A binder for this site on the glyoxalase-like domain-containing protein from Actinomycetes had to meet a basic patch and a run of acidic loop residues at once, while fitting against exposed aromatic rings and a glycine-rich loop.

Target sequence: MSGDATAGLADLFERVTVMHATDRWADLAEDLIATLGTPKFSDDNAWAAWETLSLSDETDGPTWSLLARTSDLDAVATRAETLGWTVGEQEDGGHETRLPLRGPSGLAVIAYARRS

Starting minibinder, 74 residues: QIYINANVSEDDIYDFLARVSYAVIRRAKRAGRKATLVGFEEYPEKKYTEYIHTFRIEDKDGEYYYREIITLNN

Computed backbone of the complex, before any changes:
Amino acid sequence: MSGDATAGLADLFERVTVMHATDRWADLAEDLIATLGTPKFSDDNAWAAWETLSLSDETDGPTWSLLARTSDLDAVATRAETLGWTVGEQEDGGHETRLPLRGPSGLAVIAYARRS
Amino acid sequence: QIYINANVSEDDIYDFLARVSYAVIRRAKRAGRKATLVGFEEYPEKKYTEYIHTFRIEDKDGEYYYREIITLNN
């Protein structure tokens, strides 16, 4: 018996991390250092990253988002539309092109692909 | 700009540089400006690598260039 399984987005993603945006960056970074240790990267005022979580001060965007790397943004867009997700416009991100997505329940996902 | 660095993979470094450039572009957009990454330079040294982003920033009055220096310990 062949049943339709809803294909997710996960098999298109090579890496997924969580980003939290806060207006209390310094206080929260200190708490995260106390619990997670020294970040892999930080500018010590507005951005820090650990293995699977990053902290930013960019409160004009989603408070929580998944940052999901892919090699094929068009495939991500097509699959997301099939799943009933809201697909935004591709954005220049410098080293990458970004594609904002919003799941039916409100999950913010930023798919990104390396620019050549 | 000064960054705290840990022992990380090349793939992690790319994602970090991409995150840094995205932050500049997003902050410019929030301020009503358009930032475009127009230069990327890498200067390896014995104990660290220096990366330089050059952005063209455009607003209603014209354009100017902003350079961002990132140092990652080896």

All structures and outcomes described here were predicted by computation, and none was measured. The starting design, which laid its first helix across the site, served as the first baseline.

The first candidate combined L17D and S21A in that helix. L17 only grazed target H95, while S21 hydrogen-bonded to the backbone of target G93 and H95. With both applied, predicted binding was reduced. D17 stayed marginal and A21 could not make those bonds, a plausible cost, though the new charge may also have contributed.

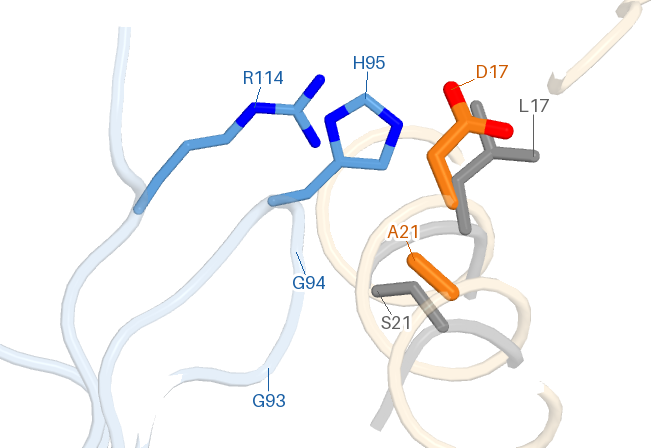
S21A and L17D near target G93, G94 and H95, with old side chains gray, new ones orange and target residues blue. Throughout, dashed lines are the polar contacts of just the one model drawn; a bond that most other predictions lack is treated as absent in the text.

I25L and R26E changed a helix isoleucine resting on target D92 and G93 and an arginine paired with target E58 and D60. When they entered the baseline, modelled binding declined. L25 kept only G93, and E26 had no stable partner. Placing an acid beside an acidic loop was the likelier cause.

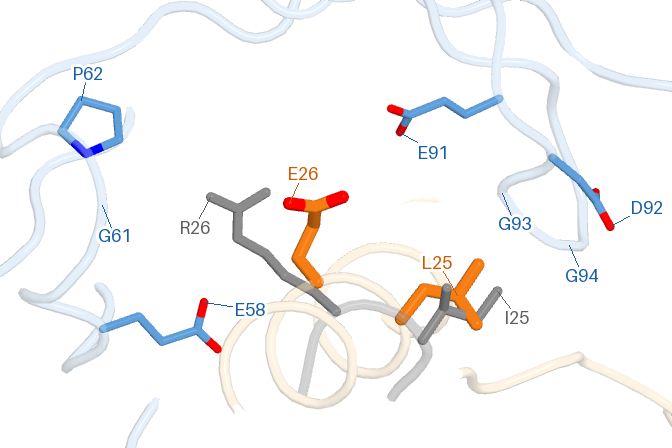
I25L and R26E with target E58, D92 and G93.

D12S and L37A replaced a helix aspartate bridging target R15 and K40 and a second-strand leucine lying against target G94 and H95. The pair was predicted to impair binding severely. No reliable bound arrangement emerged, perhaps because two separate anchors had gone together.

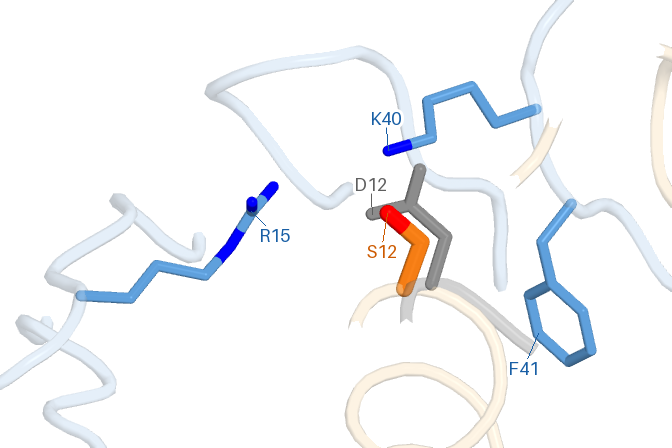
D12S with target R15, K40 and F41.

F16L and S21K altered the binder ring touching target F41 and the serine bonded to the glycine-rich loop. With these mutations, expected affinity decreased sharply. The binder could not be placed with confidence. Lysine may have been too long for the serine's niche, but its effect was not isolated.

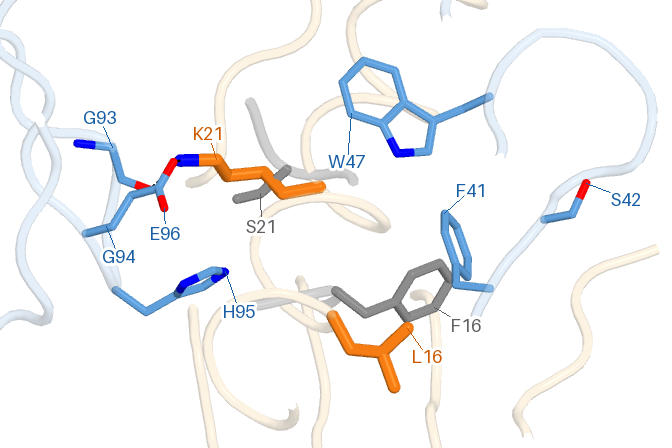
S21K and F16L with target F41, W47, G93 and H95.

A18L enlarged a helix residue sitting against target E96, and L72A trimmed a fourth-strand residue with no lasting target contact. As far as predicted binding went, the pair was strongly detrimental. A72 remained unengaged, and L18 reached target H95, E96 and Y112, but binder S21 lost its bond to H95. The added bulk may have wedged the helix away from the loop.

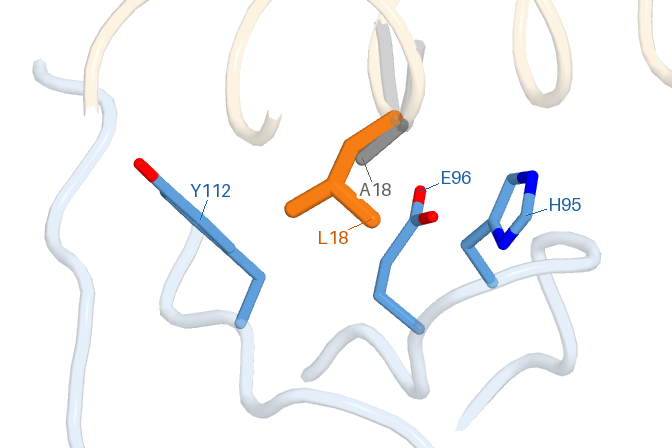
A18L with target H95, E96 and Y112.

F16H put a more polar ring in place of the phenylalanine against target F41. Computed affinity was retained at about the baseline level, and the mutation was not kept. Histidine still lay against F41, suggesting that either ring could serve.

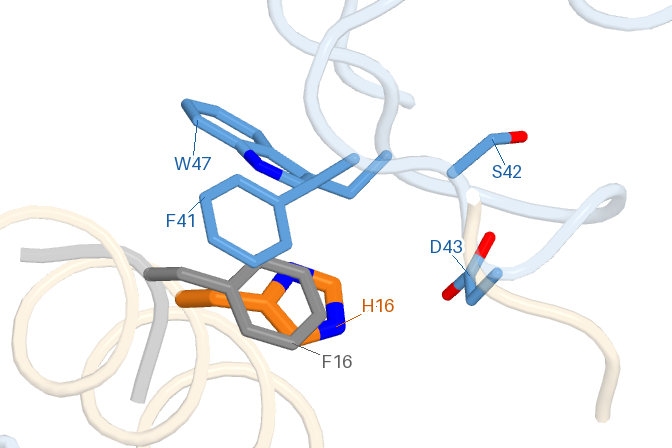
F16H with target F41 and W47.

L37V shortened the leucine covering target G94 and H95. With it applied, predicted binding was reduced. Valine scarcely reached either residue, and binder Y22 lost its backbone hydrogen bond with target G93. Leucine's reach probably helped seat this loop.

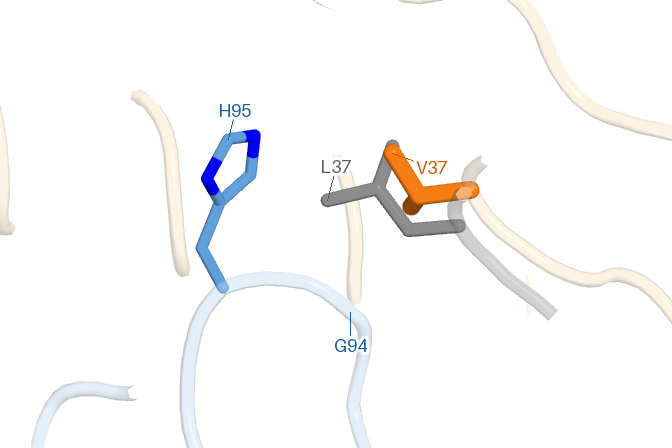
L37V with target G94 and H95.

A18G removed the methyl group that touched target E96. When it was introduced, modelled binding improved, and this candidate became the baseline. Glycine only skimmed the surface, while binder I2, I4 and N5 gained contacts with target D43, F41 and T38, respectively. Less bulk may have let the binder settle better, outweighing glycine's usual cost in a helix.

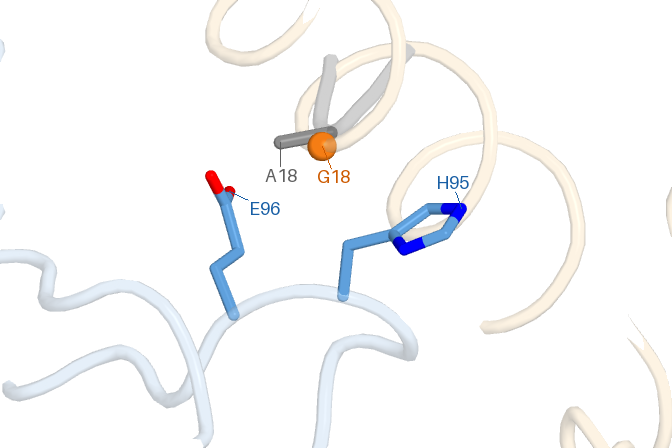
A18G with target H95 and E96.

D15N came with G18E. Binder D15 formed salt bridges with target R15, R69 and R114 and a hydrogen bond to Y112, whereas G18 made only glancing contact. The pair was predicted to impair binding. N15 held just a hydrogen bond to R69. E18 paired with R114 but sat close to the like-charged target E96. Both lost attraction and new repulsion could have mattered.

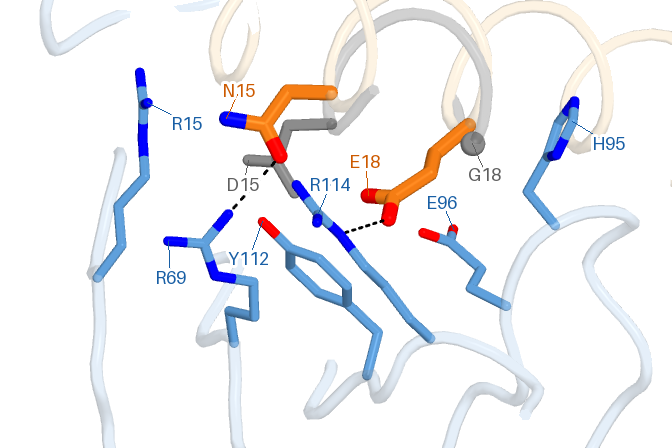
D15N and G18E with target R15, R69, E96 and R114.

L37E put a charge where leucine covered target G94 and H95. Expected affinity decreased with this mutation. Glutamate touched and hydrogen-bonded to H95 but gave up G94. As with valine, poorer nonpolar coverage of the loop was a likely reason.

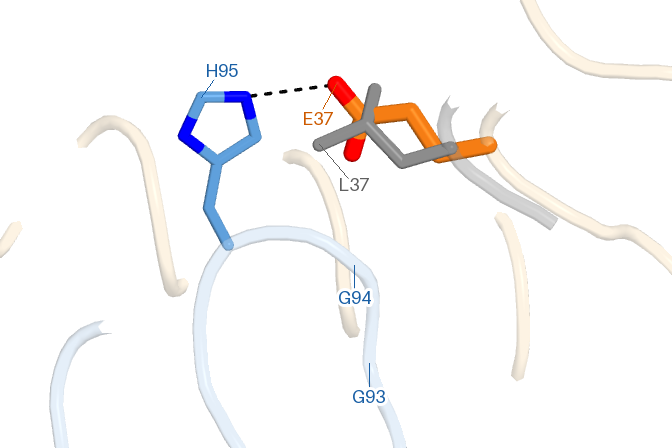
L37E with target G93, G94 and H95.

R19K and A23N changed a helix arginine that leaned on target W47 and hydrogen-bonded to S54, and an alanine that brushed target E58. For predicted binding the pair was beneficial, and both were carried forward. K19 kept W47, added target Y112 and formed a salt bridge with target E96, while N23 stayed peripheral. The contacts pointed toward lysine, although neither mutation was tested alone.

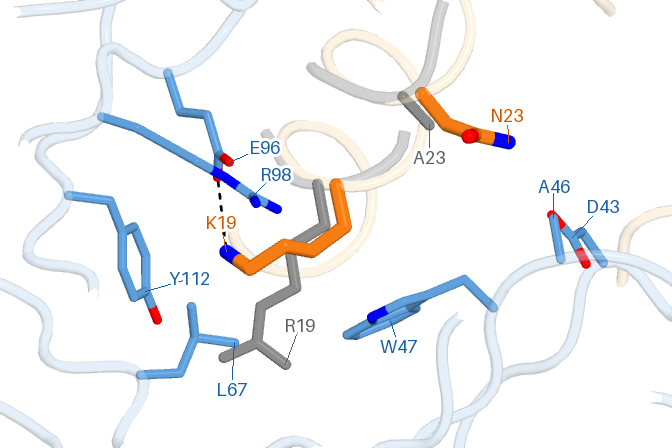
R19K and A23N with target D43, W47, E96 and Y112.

K19W exchanged that lysine, lodged among target W47, E96 and Y112, for a large aromatic residue. Computed affinity was roughly retained, and the baseline kept lysine. Tryptophan lay against target D43, A46 and W47, and binder R30 gained a salt bridge with target D60. These contacts may have offset the lost pairing with E96.

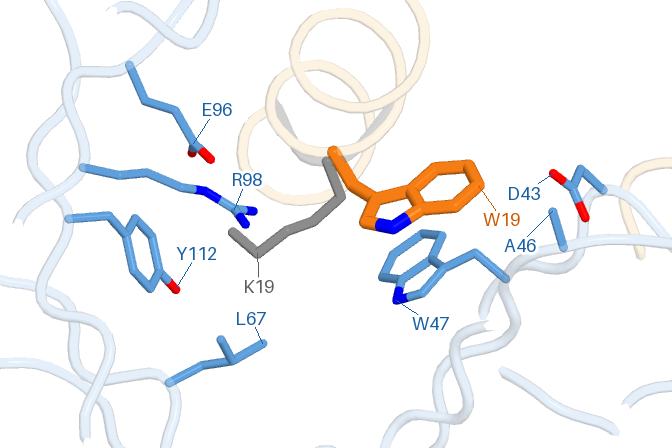
K19W with target D43, A46, W47 and E96.

I4K replaced a first-strand isoleucine resting on target F41. With it applied, predicted binding was enhanced, and it joined the baseline. Lysine itself hardly met the target, but binder V8 and D12 now touched F41, and binder Y3 replaced I2 against target D43. The amino-terminal segment may have repacked favorably, though the contacts gave no clear explanation.

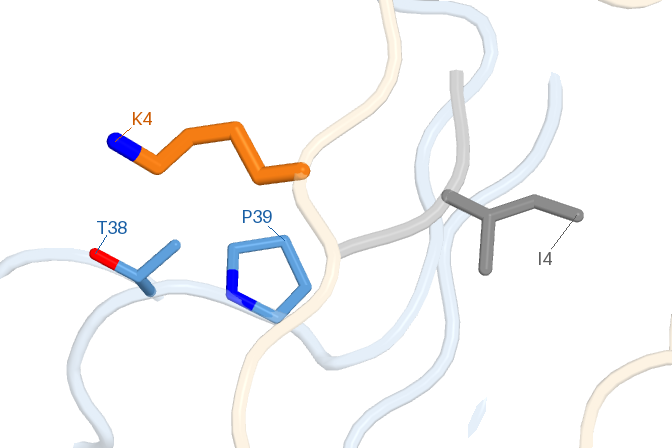
I4K near target T38 and P39, with the old binder laid onto the new pose.

F16Y and H53Q altered the helix ring touching target F41 and W47 and a third-strand histidine hydrogen-bonded to target H95. When they were introduced, modelled binding improved, and both were adopted. Y16 extended its contacts to target K40 and A49, while Q53 preserved the bond to H95. Broader aromatic packing was a plausible reason, but the credit belonged to the pair.

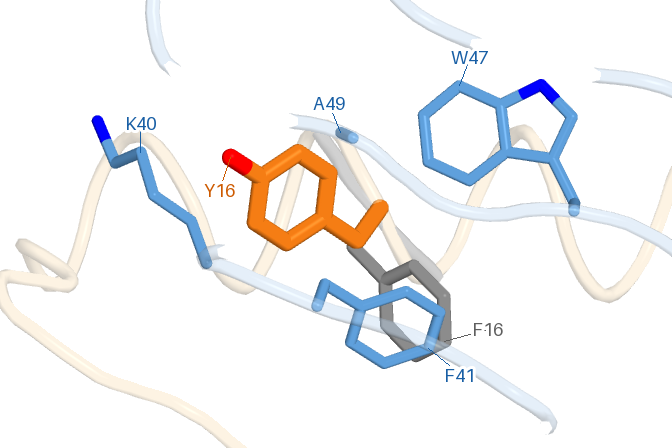
F16Y with target K40, F41, W47 and A49.

N5I made a first-strand position on the fringe of target K40 hydrophobic. It was predicted to impair binding. Isoleucine remained just as peripheral, and binder R26 lost its packing against target D57. The local contacts did not explain the decline.

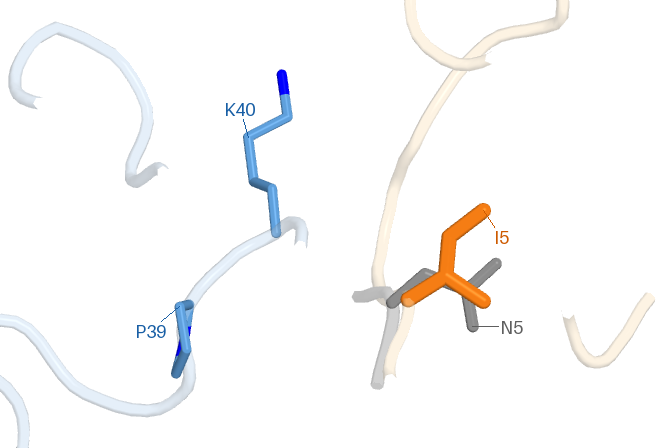
N5I with target P39 and K40.

K19H substituted a short ring for the lysine that touched target W47 and Y112 and paired with E96. Expected affinity fell steeply. Histidine contacted target W47, L67 and Y112, but offered E96 only a hydrogen bond. It may have supplied neither lysine's charge nor tryptophan's compensating surface.

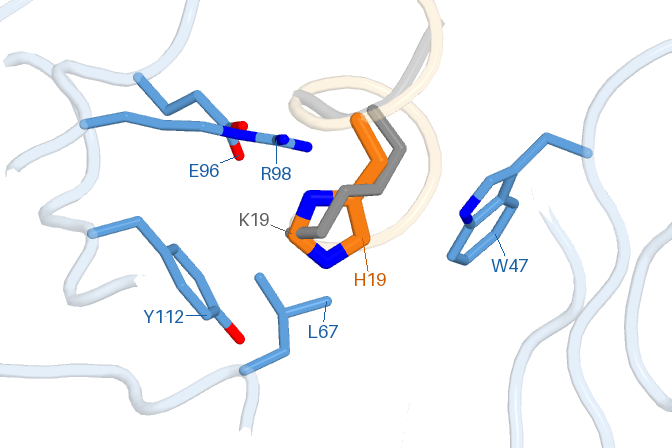
K19H with target W47, L67, E96 and Y112.

N5D and G18A changed two lightly engaged binder residues, one near target K40 and the other near target G93, H95 and E96. As far as modelled binding went, the pair was detrimental. D5 gained a backbone hydrogen bond with K40 and A18 pressed on H95 and E96, but binder Y14 and Q53 lost packing against target R114 and H95. Crowding at position 18 would fit the earlier candidates, though D5 could have shared the blame.

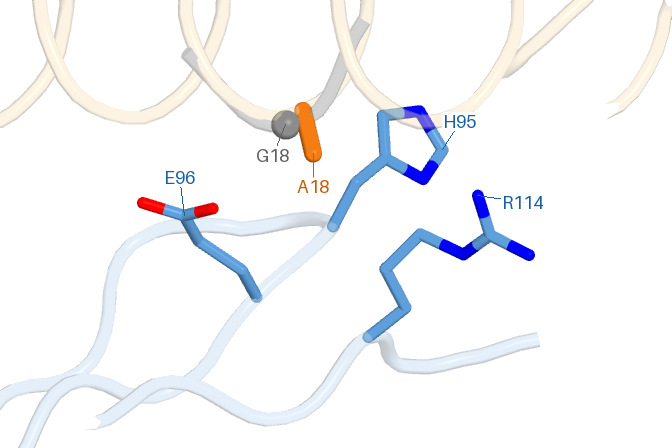
G18A with target H95, E96 and R114.

F40T replaced a second-strand ring lying against target H95. Computed affinity stayed near that of the baseline, which was left unchanged. Threonine touched and hydrogen-bonded to H95 while binder Q53 lost its own bond there, apparently an even exchange.

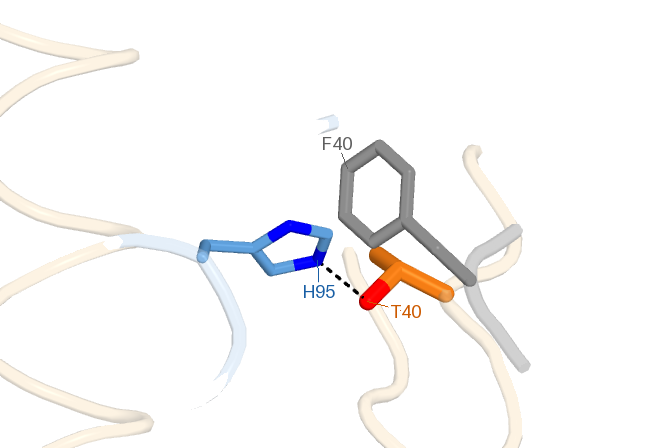
F40T with target H95.

The best design carried I4K, F16Y, A18G, R19K, A23N and H53Q. It was predicted to bind far better than the start, with a confidently modelled interface.

Final sequence: QIYKNANVSEDDIYDYLGKVSYNVIRRAKRAGRKATLVGFEEYPEKKYTEYIQTFRIEDKDGEYYYREIITLNN

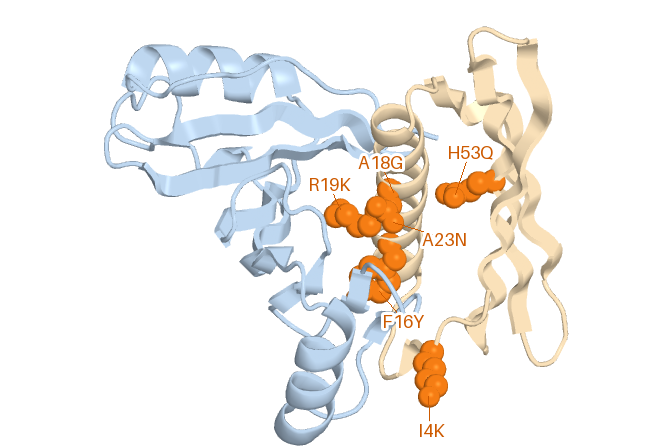
The whole final complex, with the target pale blue, the binder pale orange and side chains that differ from the start as orange spheres.

The predictions favored a helix whose charges complemented the site. Binder D11, D12 and D15 faced the target's basic patch of R15, K40, R69 and R114, while binder R26 and R27 faced its acidic loop around D57 and D60. Between these ends, they favored a ring at binder position 16, with tyrosine in the best design, and glycine at 18. Lysine at 19 reached target E96, though tryptophan did about as well. The target's G93 to H95 loop was held by binder S21, Y22 and L37, supported by Q53 and a more tolerant position 40. At the edge, lysine was preferred to isoleucine at binder position 4.

The predictions disfavored histidine at binder position 19, isoleucine at 5, and a shorter or acidic residue at 37. On the less certain evidence of paired mutations, they also disfavored large side chains at 18, replacing S21, and removing the native charge of D12, D15 or R26.